Target, an HTH MarR-type domain-containing protein from Alphaproteobacteria: MKAGAHSTDAATGPTTPGATPLRWDIIELLFFAYRDFVGDADHVLEEFGFGRAHHRVVHFVTRYPGLKVADLLDVLRITKQSLGRVLKQLLDEGYIVQKAGDNDRRQRLLFATAKGEALVAKLAGLQTARITRALDSIGPENADSVRRFLLGMIDHTDPDKVLEEILRGSRKTVKDSR

Starting binder, a 72-residue minibinder: MTEEEKKKVQKLLDEVAKNFEKSNKAFVYYLEKLEKDHGGDKELIDSFKGFSLKANELFWEAIEFLSDLLEQ

In silico complex, binder last:
Amino acid sequence: MKAGAHSTDAATGPTTPGATPLRWDIIELLFFAYRDFVGDADHVLEEFGFGRAHHRVVHFVTRYPGLKVADLLDVLRITKQSLGRVLKQLLDEGYIVQKAGDNDRRQRLLFATAKGEALVAKLAGLQTARITRALDSIGPENADSVRRFLLGMIDHTDPDKVLEEILRGSRKTVKDSR
Amino acid sequence: MTEEEKKKVQKLLDEVAKNFEKSNKAFVYYLEKLEKDHGGDKELIDSFKGFSLKANELFWEAIEFLSDLLEQ
């Protein structure tokens, strides 16, 4: 017996997608927020002759010591040729050093120098100050909602896996000695 | 290649890899000193960078070659 639950007649949802209002507000807010967010770092980077690609490379190498070139390409989704020029400049200016892997000499491992770490700390400080001001304006208890919104915007089948891959190595916590 | 020859190649590879690491660390140290002591002498600093960059490229080429040899 089919239940009179033909109340599921709402399964005709094909008419719904065309009625969804365009989110011009969020589209434009993402543009302006990104423009201003990267602008803080751009001013500092200009003094070094660096651009956004240099910033991204030195950031991830600092955050993940021993990162391979192939890993960096995957995170940044740029061409090997584009990365090569940026990486060469960072090596030449003493922000990054290289080492052959201890267990696999074919791996070229990357590490930030003290100079590289200092640059990243300065840039992250500016970025954190902007983020903190924005979170304060909406109540810091809403930080998880903002984080989840951003995760939902990332093109991945498992947003938590993407975050884990990006934040790998940053999950160390001080444990009770119990 | 004999097991004795493989062992010699592996030892050389390890020494080249160690010196590659040392060369990279030395570069950072001496670049910092040159910039502090001779920062206005761009030709000196650029010459040092050029020499060090080429040396590190050769170290890496040697690492790749020796690694390939061990895989054969």

The site on the target spans helical residues (K88, L91, D92, E93, K115), strand residues (V97 to A100, R108) and loop residues (G94, R105 to Q107, T113). It is rich in lysine and arginine, whose side chains offer both a positive charge and a hydrocarbon stem to pack against. The binder meets it with helices 1 and 2. All structures and binding outcomes here are computed from modeled complexes, not measured. Each round tests one swap in the binder against the baseline, the best design up to that point.

Round 1 makes N56→E in helix 2, where the asparagine only grazes target Q98. The model predicts a much weaker interface, and the starting binder remains the baseline. The variant cannot be placed on the target with confidence, so its contacts are unknown. A longer, charged side chain may be hard to accommodate here, although the faint original contact does not explain so large a loss.

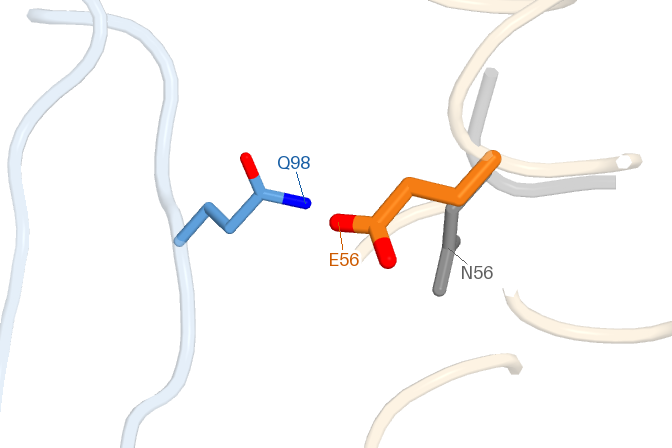
N56→E near target Q98, overlaid on the baseline pose, with the old side chain in gray, the new one in orange and the target residue in blue. Each close-up shows one of several predicted models, with close polar atoms joined by dashes; the text follows the consensus of the predictions, so the two can differ.

Round 2 makes L53→S in helix 2, replacing a leucine that rests against target K88. The variant's predicted grip on the target is far tighter than before, and S53 enters the baseline. The serine forms a hydrogen bond with K88. A small hydroxyl group probably suits the charged end of this lysine better than a bulky hydrocarbon does, though the swap does not separate the effect of size from that of polarity.

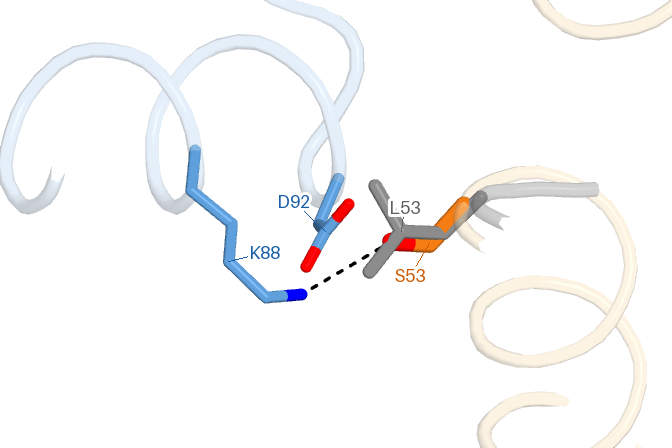
L53→S with target K88 and D92.

Round 3 examines D14→E in helix 1, where the aspartate forms a salt bridge with target R105. Predicted binding is greatly diminished, and D14 stays. No reliable pose emerges for the variant. Glutamate keeps the charge and adds just one methylene group, which suggests that the pairing with R105 depends on where the carboxylate sits.

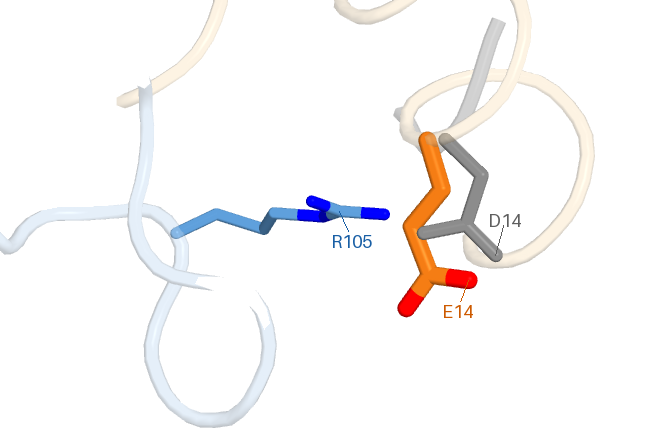
D14→E beside target R105, overlaid on the baseline pose.

Round 4 makes N24→G in helix 1. The asparagine lies against target V97 and hydrogen-bonds to the backbone of target Q98. Computed affinity after the swap stands above that of the baseline, so G24 is carried forward with S53. The glycine loses the hydrogen bond and only brushes V97, so the contacts do not account for the gain. One possibility is that removing the side chain lets the helix settle more comfortably against the target's strand.

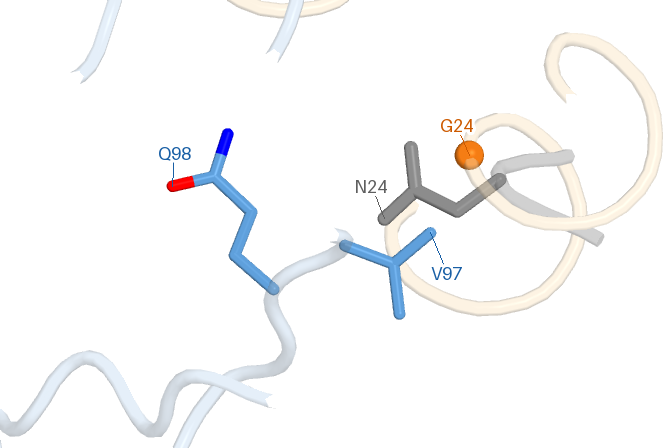
N24→G with target V97 and Q98.

Round 5 makes E71→Q near the end of helix 2, where the baseline glutamate forms a salt bridge with target R106. Once the swap is made, the modeled interaction is about as strong as before, and the baseline keeps E71. The glutamine packs against R106 without the charge pairing, and binder I63 gains a contact with target A100. Either this salt bridge contributes little or the new packing offsets its loss.

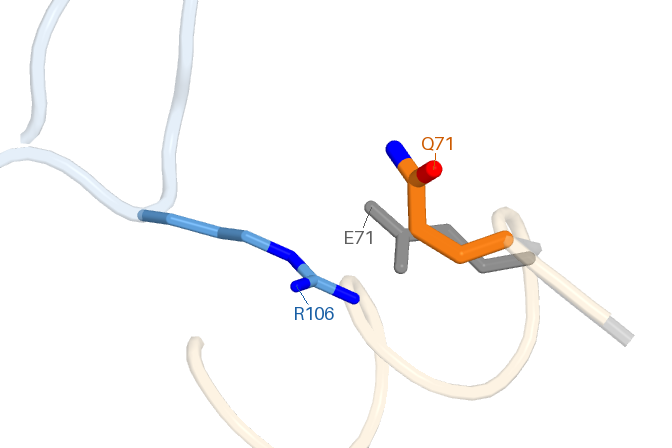
E71→Q with target R106.

Round 6 makes S52→G in helix 2, at a serine with no persistent target contact. The model predicts a weaker interface, and the swap is set aside. The glycine makes no lasting contact either, while binder K49 gains packing against target E93. The cause may lie within the binder, since glycine's flexibility tends to destabilize a helix, and here nothing evidently repays that cost.

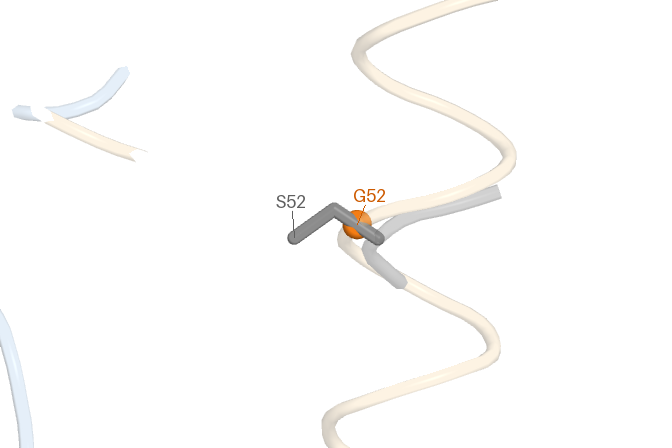
S52→G, with no target residue close enough to be drawn.

Round 7 makes S52→N, replacing the same noncontacting serine. The variant's expected grip is neither appreciably tighter nor looser than before, so S52 remains. The asparagine also fails to engage the target, and the hydrogen bond between binder S53 and target K88 disappears. Position 52 seems to accept either small polar side chain. The result also suggests that the gain in round 2 owes something to removing leucine, beyond the hydrogen bond itself.

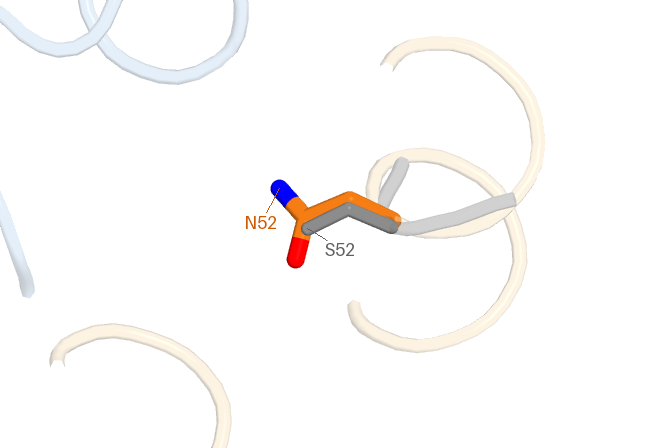
S52→N, with no target residue near enough to appear.

Round 8 examines F20→Q in helix 1, where the aromatic ring lies against target Q98 and K99. Predicted binding is essentially unaffected, and F20 is retained. The glutamine hydrogen-bonds to the backbone of Q98. Binder N56 and W60 also gain hydrogen bonds to Q98, and W60 now packs against that residue while losing its contact with target R106. A polar network thus appears to substitute about evenly for the ring's packing.

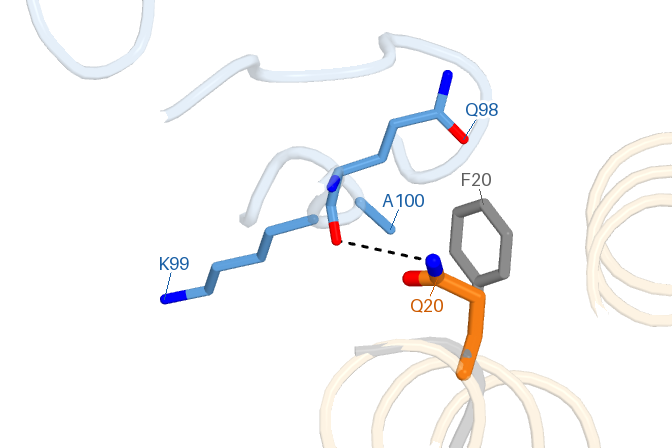
F20→Q with target Q98, K99 and A100.

Round 9 makes S67→D in helix 2, where the serine sits against target R106. Predicted affinity falls far below that of the baseline, which keeps S67. The aspartate still packs against R106 and adds a salt bridge to it, so the contacts alone do not explain the loss. Binder D68 and E71 already pair with this arginine, and another carboxylate nearby may cost more in repulsion and lost hydration than it returns.

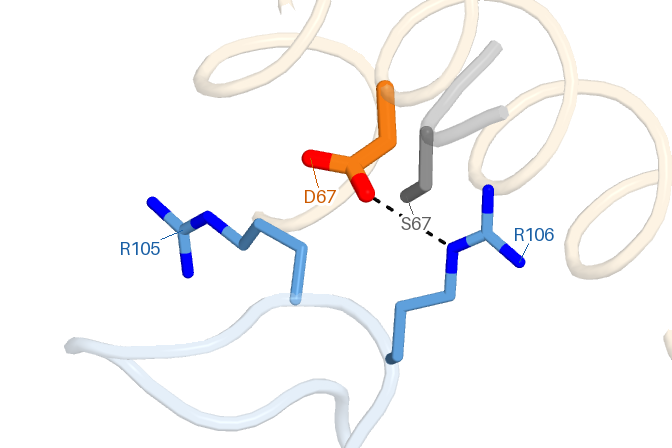
S67→D with target R105 and R106.

Round 10 makes D14→Q, exchanging the helix 1 aspartate that pairs with target R105 for a neutral amide. With this swap, the computed interaction is severely undermined, and the baseline is unchanged. The model finds no dependable arrangement of the complex. Glutamine lacks the charge and has the extra length of glutamate, so the result is consistent with a need for a short acid.

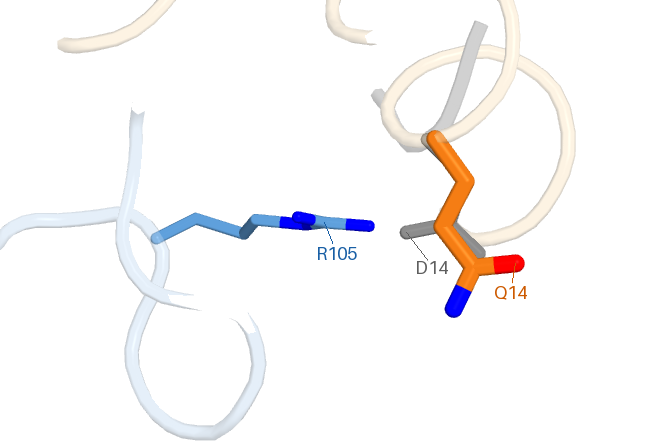
D14→Q beside target R105, overlaid on the baseline pose.

Round 11 makes D68→Q in helix 2, where the aspartate forms a salt bridge with target R106. The model predicts that the strength of the interface stays roughly intact, and D68 is kept. The glutamine has no sustained contact with the target, while binder I63 picks up packing against target A100. The bridge appears dispensable, perhaps because binder E71 remains available to the same arginine.

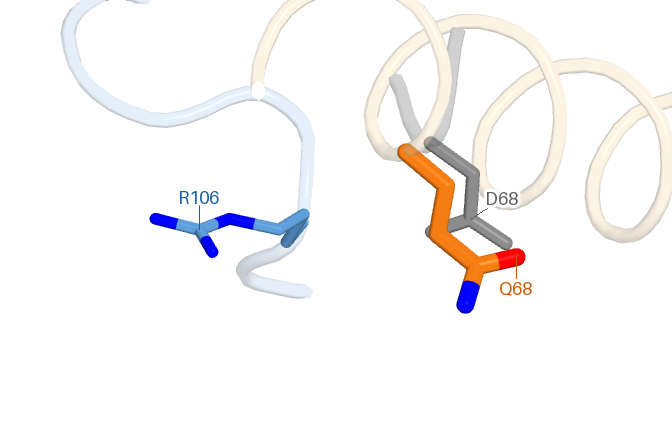
D68→Q with target R106.

Round 12 makes D68→E, lengthening that same partner of target R106 while keeping its charge. The variant's modeled grip is about as tight as before, and the baseline again stands. The glutamate does not hold a contact with the target, and no new contact appears elsewhere. This supports the inference that the salt bridge from position 68 adds little.

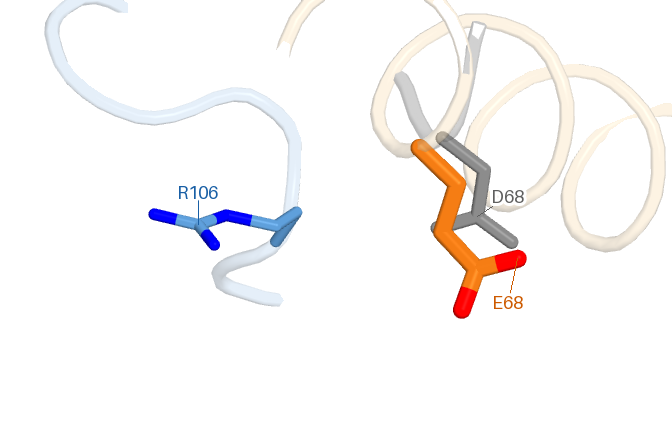
D68→E with target R106.

Round 13 examines D14→W, which puts a large aromatic side chain in place of the aspartate bridged to target R105. Binding is predicted to drop sharply, and the swap is not kept. The variant's position on the target is uncertain. Tryptophan can stack against arginine in other settings, but here that ability apparently cannot replace a compact charge pair.

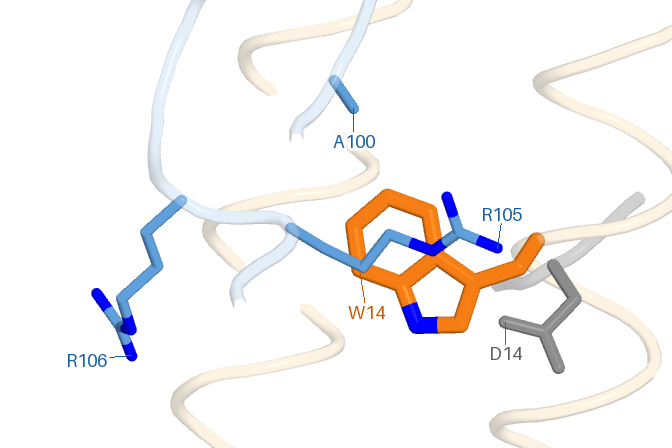
D14→W with target A100, R105 and R106, overlaid on the baseline pose.

Round 14 makes V28→S in helix 1, where the valine packs against target T113. Expected affinity after the swap stands below that of the baseline, so V28 stays. The serine only skims target G94, V97 and T113. Valine's branched, nonpolar side chain probably fills a space against the threonine that the smaller, polar serine leaves partly open.

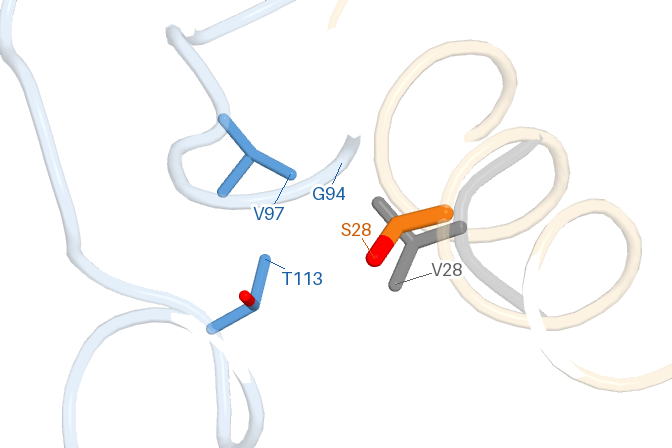
V28→S with target G94, V97 and T113.

Round 15 makes W60→Q in helix 2, where the indole ring lies against target A100, R106 and R108. Once the swap is made, the predicted interaction is greatly weakened, and W60 is retained. No trustworthy pose is obtained. The broad, flat ring likely anchors the binder across the alanine and the arginine side chains, a surface that a slender, flexible glutamine cannot cover.

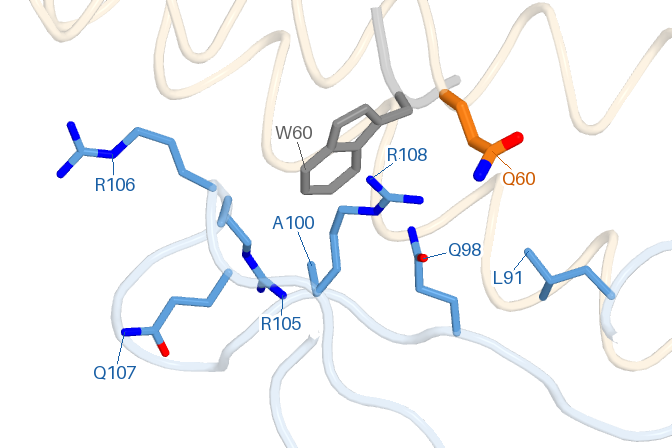
W60→Q with target L91, Q98, A100 and R105 to R108.

Round 16 makes D14→Y, placing a phenol ring at the helix 1 position that forms the salt bridge to target R105. The model predicts a far weaker interface, and D14 remains. The complex has no well-defined pose from which to read contacts. Tyrosine offers a ring and a hydroxyl group but, like glutamate, glutamine and tryptophan, presumably cannot put a negative charge where aspartate does.

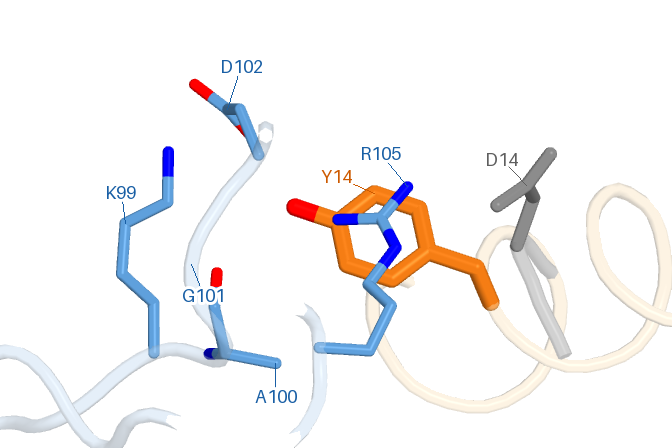
D14→Y with target K99 to D102 and R105, overlaid on the baseline pose.

The best design overall carries L53→S and N24→G, has a confidently modeled interface, and is predicted to bind far better than the starting binder: MTEEEKKKVQKLLDEVAKNFEKSGKAFVYYLEKLEKDHGGDKELIDSFKGFSSKANELFWEAIEFLSDLLEQ

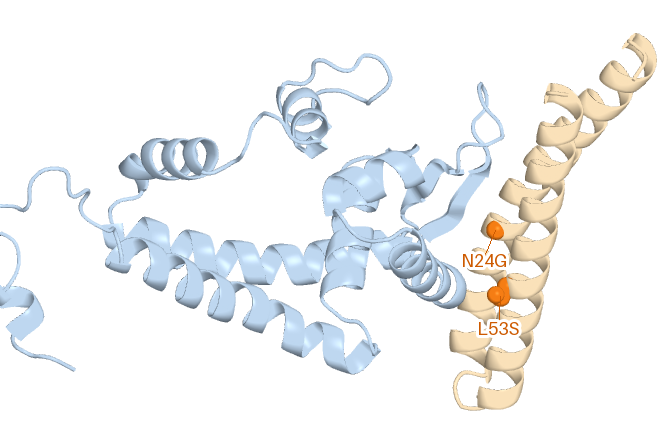
The whole final complex, with the target in pale blue, the binder in pale orange and the changes from the start, N24→G and L53→S, as orange spheres.

The predictions favor a binder that holds the target's arginine-rich stretch with aspartate at position 14, paired with target R105, and tryptophan at position 60, spread over target A100, R106 and R108. They also favor serine over leucine at position 53 beside target K88, glycine over asparagine at position 24 beside target V97, and nonpolar valine over serine at position 28 against target T113. Binder L13, A17 and I63 pack around target R105, and binder E21, E35 and K49 form salt bridges with target K99, K115 and E93, respectively, but no swap tests these positions.

The models leave some freedom elsewhere in the binder. Position 20 takes phenylalanine or glutamine, position 52 takes serine or asparagine, and the acids at 68 and 71 can each be replaced singly with little predicted effect. They disfavor longer or neutral replacements for D14, loss of the ring at 60, glutamate at 56, aspartate at 67 and glycine at 52. Although the site is rich in positive charge, predicted binding benefits from a precisely placed acid and suffers with both of the extra acids tried.